How does a small binder hold on to a surface that is greasy in one spot and charged in the next? That is the problem posed by this site on the target, an integron-associated effector binding protein domain-containing protein from bacteria. One loop offers a phenylalanine beside a run of acidic residues, a second loop adds a tyrosine and a lysine, and nearby helices contribute a tryptophan, more charge and a small oily patch. A good binder has to match each kind of neighbor with the right kind of side chain.

The binder here is a nanobody, a single antibody domain that makes contact mainly through three loops, CDR1, CDR2 and CDR3. Every structure described below, and every rise, fall or lack of change in binding, is a computer estimate and not a laboratory measurement. Residues are counted straight along each chain as shown, not by an antibody numbering scheme.

Target sequence: MKLYVNEIVRTNNFEDDDIMNKILGMWDTFYKNNDDYKGKVYAIYHDYESDYKGDYSLALCTEDISADKFFEVDFANSIEYKCSGKDEIANVWKRIWEDEEENKIQRKYDIDCEEYKEDGSVVIHLF

Starting nanobody, the first current lead: EVQLVESGGGLVQAGGSLRLSCVASGITLNLFRMAWYRQPPGNERDWVATILFDWTKYADSVKGRFTVSRDNAKNTLYLQMNSLEPEDTATYYCWDGPSQIWGQGTLVTVSS

Here is the predicted structure of the unmutated complex.
């Protein structure tokens, strides 16, 4: 499936003191430019410097708002972690990192995706 | 009102140790991501150490000498600094990720 890049930031979970402004600003800019958009949104982690402690890019993507840059994604090949809502995303990433450190999963650090569903749930896909 | 208050700075000789504290006050913060930064005299603020959930990361210049930890019951972040060098002289700042709040800093001076 093709996911068009509508906004993008570069940050680091451990070192960037501006991370919340970058992420919230990315979402604010997206909806300011697309105030009538009601469809699904996908947040794609990519261009990892290393593992989860390194720098990465985060792109806000859609199926419907065409742009020059896009990702080709096959969700059938993903490991899924389900969040009942946005408030759980951080705790689910904590579990993913625990599973990785305990060798329960192996991550490629190519791309990973947060799928924001219309019912308010979120699915984290590891590829 | 939410505040972060650093303490424990002072004058110490090279090779010595200090323990910095950062106490959060006001509304209970979500302390899942906190960090230490430092600003050497006349220089930019540099990242020192982060604690995020149960994981830590350190700047290369302090790795093996500094340890970040926290006590959630006391709403307190710690920085244990060992084997201090004159290059560690700086004002040390505590930072809370969820609130984006900075402390006012505590000065550490390492004499040779």
């Amino acid at each position: 499936m093709k996911l068009y890049v509508n906004e993008i930031v570069r940050t680091n979970n451990f070192e960037d003191d501006d991370i919340m402004n970058k992420i919230l600003g990315m979402w604010d800019t997206f909806y300011k430019n697309n105030d009538d958009y009601k469809g699904k949104v996908y947040a794609i982690y990519h261009d990892y410097e290393s593992d989860y402690k390194g720098d990465y890019s985060l792109a806000l993507c859609t199926e419907d708002i065409s742009a020059d840059k896009f990702f080709e994604v096959d969700f059938a090949n993903s490991i899924e972690y389900k969040c009942s809502g946005k408030d759980e995303i951080a705790n689910v990433w904590k579990r993913i990192w625990e599973d990785e450190e305990e060798n329960k999963i192996q991550r490629k650090y190519d791309i990973d995706c947060e799928e924001y569903k219309e019912d308010g749930s979120v699915v984290i896909h590891l590829f | 009102e939410v505040q972060l208050v650093e303490s424990g700075g002072g004058l110490v000789q090279a090779g010595g140790s200090l323990r910095l504290s950062c106490v959060a006050s006001g509304i209970t913060l979500n302390l899942f991501r906190m960090a230490w930064y430092r600003q050497p005299p006349g220089n930019e603020r540099d990242w020192v150490a982060t604690i995020l959930f149960d994981w830590t990361k350190y700047a290369d210049s302090v790795k093996g000498r500094f340890t970040v930890s926290r006590d959630n019951a006391k709403n307190t972040l710690y920085l244990q600094m060992n084997s201090l060098e004159p290059e560690d002289t700086a004002t040390y700042y505590c930072w809370d990720g969820p609130s984006q709040i900075w402390g006012q800093g505590t000065l550490v001076t390492v004499s040779s």

On the target, the acidic loop runs from Asn12 to Asp17 and includes Phe14 and Glu15. Tyr52 and Lys53 sit on the second loop, Ile19 and Met20 on one helix, and Lys94, Trp97 and Glu98 on another. Each variant below makes one change to the current lead. Try to guess each answer before reading on.

Thr50 sits in the nanobody's CDR2. What happens to computed binding with the change T50M?

Result: computed binding goes down, and the current lead stays. In the lead, the Thr50 side chain hydrogen-bonds to the backbone of target Phe14 and also touches that residue. With Met50, the model no longer places the nanobody confidently. Methionine is larger than threonine, so it may fit poorly in this spot.

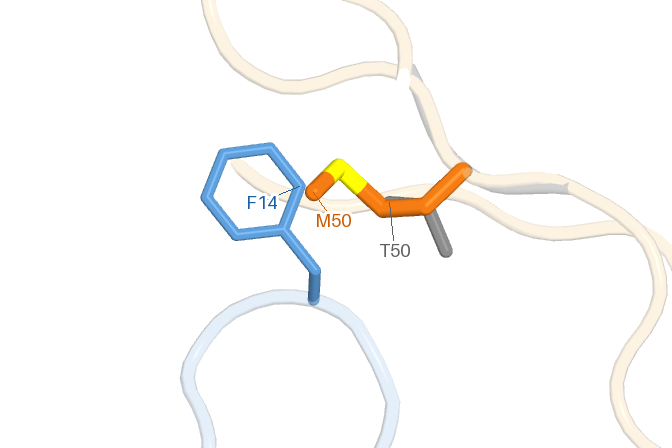
T50M laid onto the earlier design's pose, with the old side chain in gray, the new one in orange and target Phe14 in blue. Dashes in these pictures mark polar contacts in a single prediction; some don't hold up in repeat predictions, and the text doesn't count them.

Lys57 lies near the end of CDR2. Does the change K57A help or hurt?

Result: it hurts; computed binding goes down and the lead is kept. Lys57 forms a salt bridge with target Glu15, hydrogen-bonds to the backbone of Lys53, and rests against Phe14 and Lys53. The Ala57 variant gets no reliable placement. Alanine has no charge to pair with Glu15, which is a likely reason for the drop.

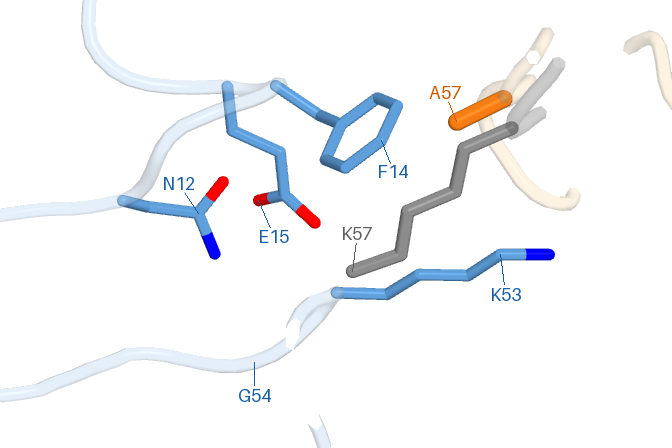
K57A, shown with target residues Asn12, Phe14, Glu15, Lys53 and Gly54.

Trp55 is a large aromatic residue in CDR2. Which way does W55M move the prediction?

Result: computed binding goes up, and this variant becomes the current lead. Trp55 touches target Phe14, Tyr52, Lys53, Lys94, Trp97 and Glu98, and hydrogen-bonds to Tyr52. Met55 keeps Phe14, Tyr52, Trp97 and Glu98 but gives up that hydrogen bond and both lysines. The contacts alone do not explain a gain; perhaps a slimmer, more flexible side chain simply fits better.

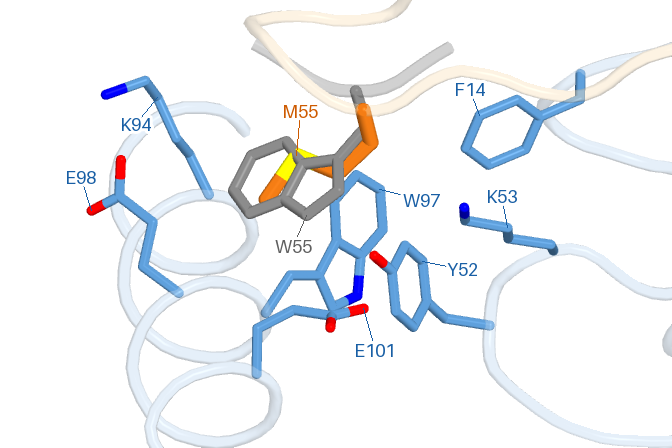
W55M, shown with target residues Phe14, Tyr52, Lys53, Lys94, Trp97, Glu98 and Glu101.

Leu52 is another CDR2 residue. Can it become arginine, as in L52R?

Result: computed binding goes down by a large margin, so the Met55 lead stands. Leu52 nestles against target Phe14 and Trp97, two aromatic residues. With Arg52, no trustworthy arrangement emerges. Putting a charge where an oily side chain met aromatic rings is probably costly.

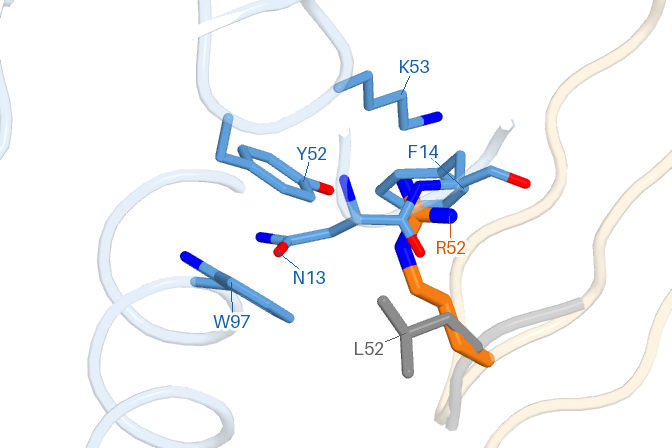
L52R laid onto the earlier design's pose, with target residues Asn13, Phe14, Tyr52, Lys53 and Trp97.

Back to Lys57, now with Met55 in the lead. What does K57I do?

Result: computed binding goes far down, and the lead does not change. The lysine's salt bridge with target Glu15, its hydrogen bond to the Lys53 backbone, and its contacts with Phe14 and Lys53 are all at stake, and the model cannot settle the Ile57 variant. Isoleucine has more bulk than alanine but, like it, carries no charge for Glu15, which fits the loss.

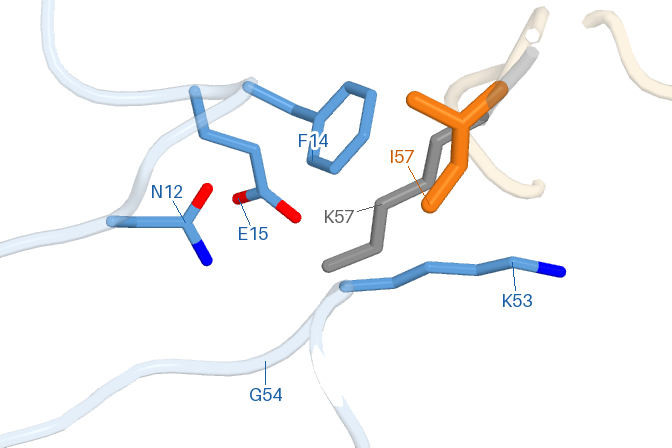
K57I, shown with target residues Asn12, Phe14, Glu15, Lys53 and Gly54.

Position 55 in CDR2 now holds methionine. What if it becomes arginine, M55R?

Result: a large fall in computed binding, and Met55 remains. That methionine touches target Phe14, Tyr52, Trp97 and Glu98. Although Glu98 might seem to invite a positive charge, the Arg55 variant has no dependable pose. A likely reason is that a charged group is a poor substitute for methionine beside Phe14 and Trp97.

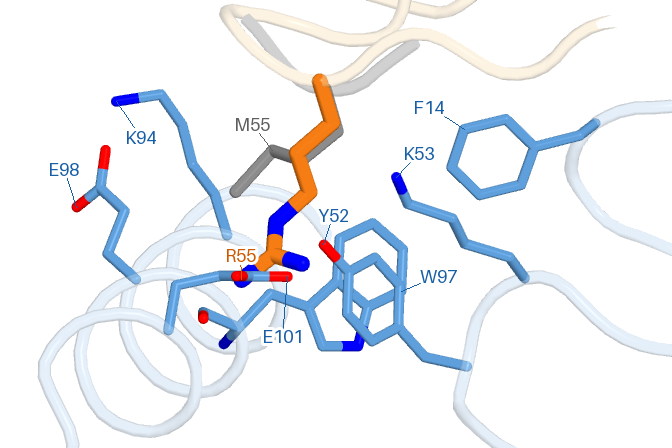
M55R laid onto the earlier design's pose, with target residues Phe14, Tyr52, Lys53, Lys94, Trp97, Glu98 and Glu101.

Trp95 opens the nanobody's CDR3. How does the design fare with W95G?

Result: computed binding goes sharply down, and the lead is unchanged. Trp95 lies against target Asp17, its only listed contact. Gly95 has no side chain to take over that role, and confidence in the placement disappears. Losing so much bulk may matter, though a single contact seems a thin explanation for so large a drop.

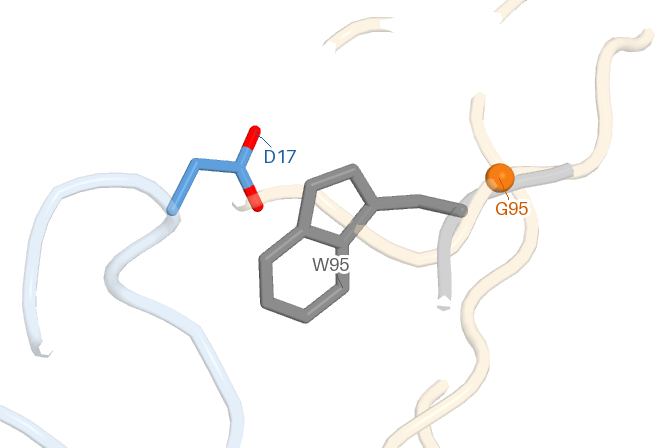
W95G, shown with target residue Asp17.

Glutamine is polar and fairly long. Can it stand in for the CDR2 lysine in K57Q?

Result: no; computed binding goes down by a wide margin and Lys57 stays. The lysine pairs with target Glu15, hydrogen-bonds to the backbone of Lys53 and touches Phe14 and Lys53. Gln57 could still hydrogen-bond, yet the model finds no firm placement. Since glutamine is neutral, the missing positive charge is again the likeliest cause.

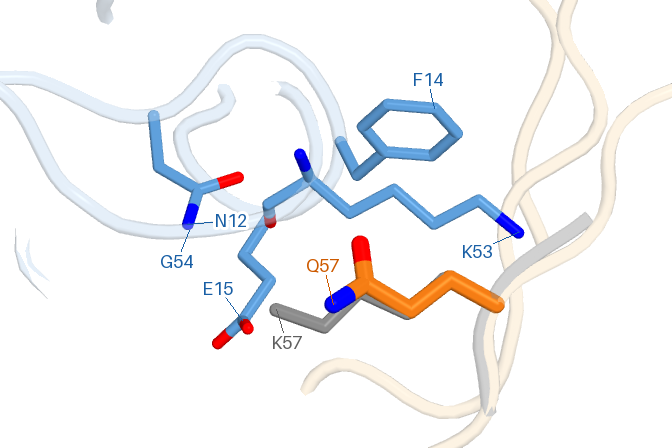
K57Q laid onto the earlier design's pose, with target residues Asn12, Phe14, Glu15, Lys53 and Gly54.

Tyrosine, like threonine, carries a hydroxyl group. What does T50Y do in CDR2?

Result: computed binding goes far down, leaving the lead as it was. Thr50 hydrogen-bonds to the backbone of target Phe14 and touches its side of the loop. The Tyr50 variant keeps a hydroxyl but loses a confident pose. Its ring is much bulkier than threonine, so size is a reasonable suspect.

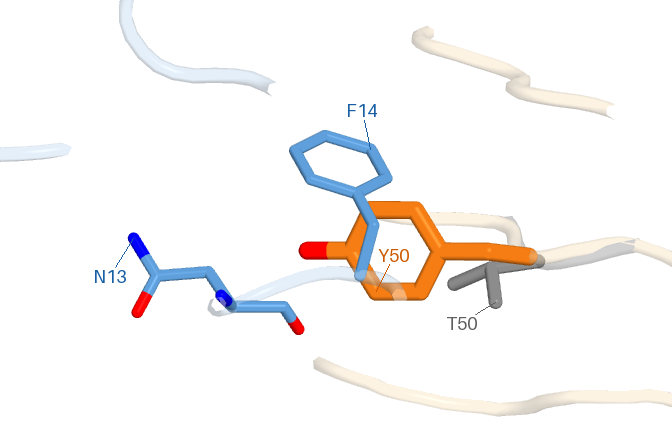
T50Y laid onto the earlier design's pose, with target residues Asn13 and Phe14.

Arg33 belongs to CDR1. What follows from R33L?

Result: computed binding drops heavily, and the lead holds. Arg33 hydrogen-bonds to the backbone of target Asn13 and Asp16 and rests on Asn13. With Leu33 the predicted complex is no longer well defined. Leucine's side chain cannot form hydrogen bonds, which probably accounts for much of the harm.

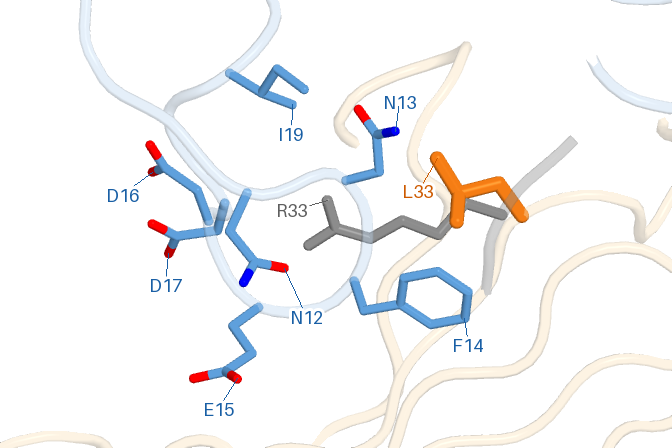
R33L laid onto the earlier design's pose, with target residues Asn12, Asn13, Phe14, Glu15, Asp16, Asp17 and Ile19.

T50M was first tried beside Trp55. Does it behave differently beside Met55?

Result: computed binding again goes down, this time by a large margin, so Thr50 is retained. The contacts at issue are the same: a hydrogen bond to the backbone of target Phe14 and contact with that residue. Met50 once more yields no confident placement, and its greater size remains a plausible reason.

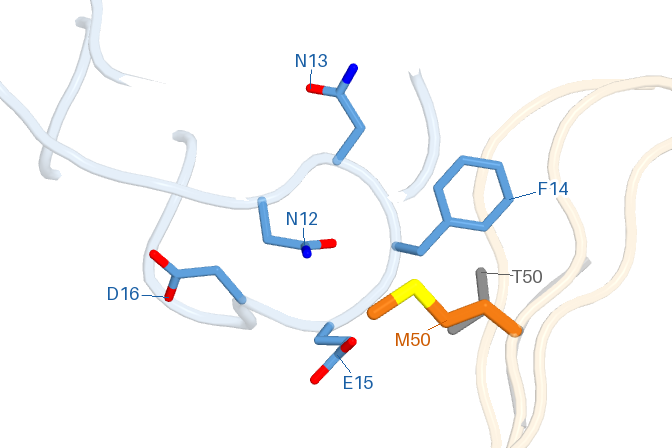
T50M laid onto the earlier design's pose, with target residues Asn12, Asn13, Phe14, Glu15 and Asp16.

Gly97 sits in CDR3 and has no side chain. What does G97Y bring?

Result: computed binding goes up, and Tyr97 joins Met55 in the new current lead. Gly97 has only marginal contact with target Met20. Tyr97 lies against both Ile19 and Met20. Its aromatic ring likely gives this oily patch something to pack against that glycine could not.

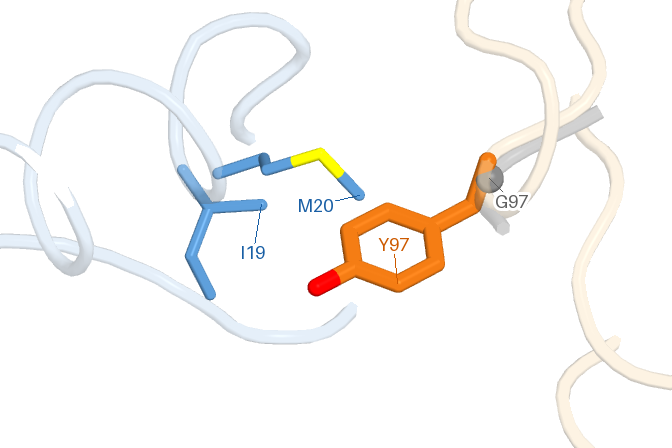
G97Y, shown with target residues Ile19 and Met20.

Glutamine can form hydrogen bonds too. Is R33Q a workable change in CDR1?

Result: computed binding goes far down, and Arg33 stays. The arginine hydrogen-bonds to the backbone of target Asn13 and Asp16 and touches Asn13. The Gln33 variant lacks a confident pose. Glutamine is shorter and has fewer hydrogen-bonding groups than arginine, so it may not cover the same ground.

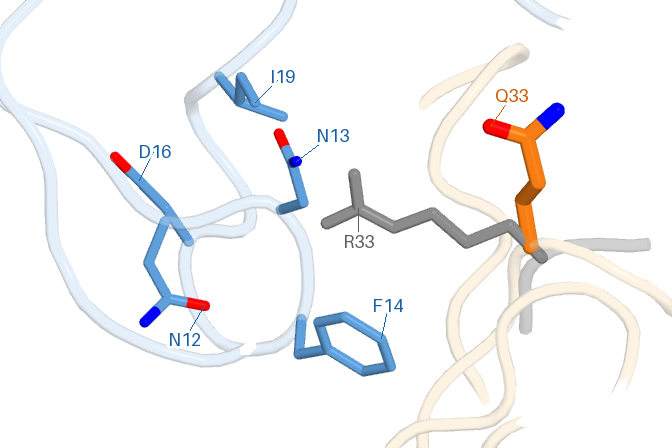
R33Q laid onto the earlier design's pose, with target residues Asn12, Asn13, Phe14, Asp16 and Ile19.

Leucine is compact and oily. How does T50L do in CDR2?

Result: computed binding falls a long way, and the lead survives intact. Thr50's hydrogen bond to the backbone of target Phe14 is something leucine's side chain cannot make, and no secure placement appears for Leu50. Leucine is also larger than threonine, the trait it shares with the other replacements at this position.

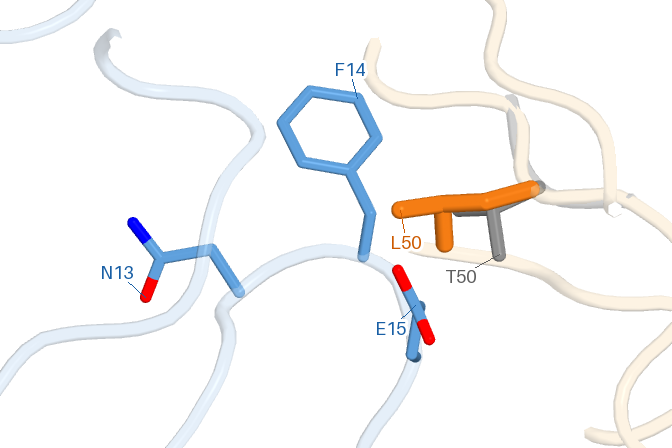
T50L laid onto the earlier design's pose, with target residues Asn13, Phe14 and Glu15.

Pro98 is next to Tyr97 in CDR3. Where does P98K take the prediction?

Result: computed binding goes up, and Lys98 is carried forward with Met55 and Tyr97. Pro98 makes only slight contact with target Met20, and so does Lys98. The contacts therefore do not explain the gain, and its cause remains open.

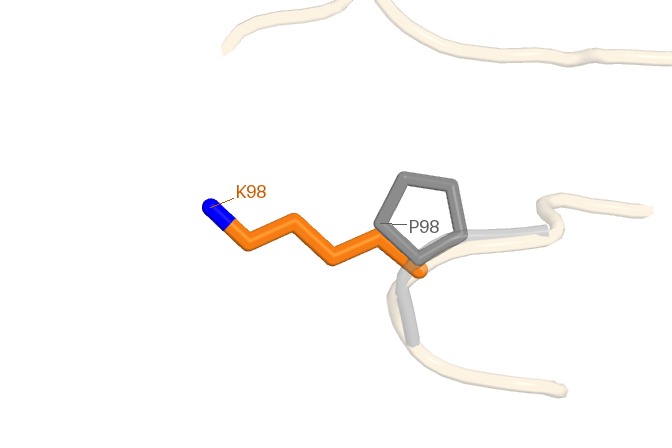
P98K, with no target residue close enough to be drawn.

K57I comes up again, now alongside Met55, Tyr97 and Lys98. What is the effect?

Result: computed binding goes steeply down, and the lead keeps Lys57. The lysine still has its salt bridge with target Glu15, its hydrogen bond to the Lys53 backbone and its contacts with Phe14 and Lys53. Ile57 leaves the model without a clear pose, in keeping with the need for a positive charge here.

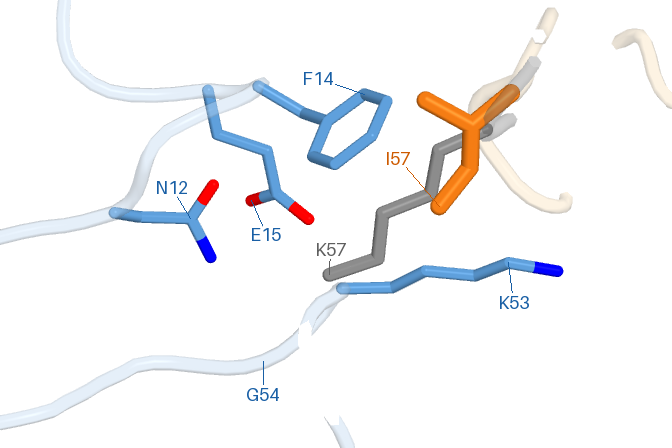
K57I, shown with target residues Asn12, Phe14, Glu15, Lys53 and Gly54.

Histidine has a ring, but a polar one. Can it replace the CDR2 leucine in L52H?

Result: computed binding goes down by a large margin, and the lead is unchanged. Leu52 touches target Phe14 and Trp97, while the His52 variant has no confident placement. Histidine is more polar than leucine, which probably suits this aromatic neighborhood poorly.

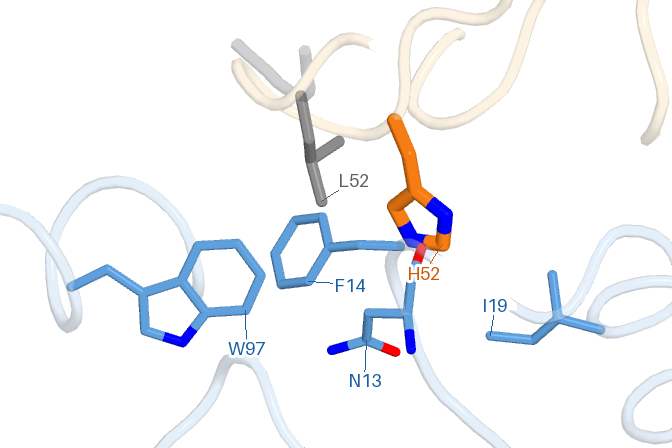
L52H laid onto the earlier design's pose, with target residues Asn13, Phe14, Ile19 and Trp97.

The best design overall carries W55M, G97Y and P98K. Its computed binding is far above that of the starting nanobody, though the model has only moderate confidence in its interface.

Final design: EVQLVESGGGLVQAGGSLRLSCVASGITLNLFRMAWYRQPPGNERDWVATILFDMTKYADSVKGRFTVSRDNAKNTLYLQMNSLEPEDTATYYCWDYKSQIWGQGTLVTVSS

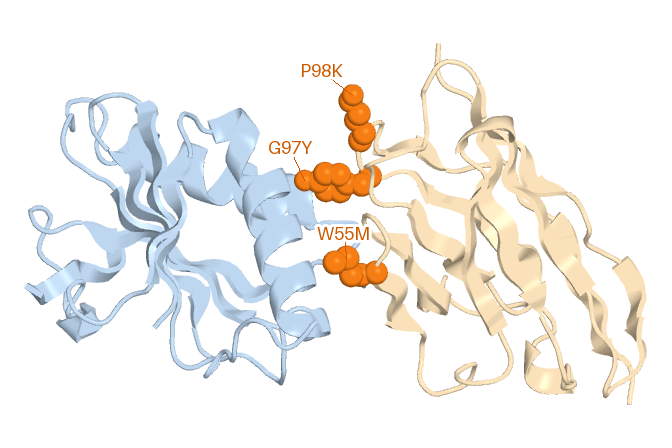
The whole final complex, with the target in pale blue, the binder in pale orange and the side chains that differ from the start as orange spheres.

What does this target want from a binder? At position 57, the predictions favor a positive charge facing target Glu15: alanine, isoleucine and glutamine all lower computed binding. At position 33, they favor arginine, which reaches the backbone of the acidic loop; leucine and glutamine both fall short. At position 50, they favor threonine, small and able to hydrogen-bond to the Phe14 backbone, over the larger methionine, leucine and tyrosine.

Near target Phe14 and Trp97, the predictions favor uncharged, oily side chains. Leucine at 52 outperforms arginine and histidine, and methionine at 55 outperforms both tryptophan and arginine, so more contacts do not always mean a better prediction. In CDR3, keep tryptophan at 95 rather than glycine, and place an aromatic residue such as tyrosine at 97 to cover Ile19 and Met20. Lysine at 98 is also favored over proline, but without a clear reason, so it is a weak basis for a general rule.

Above all, the predictions warn against removing the charge at 57, enlarging 50, or putting polar or charged groups at 52. Other contacts, such as Phe53 against Ala90, Lys94 and Trp97, were never varied, so their importance remains untested.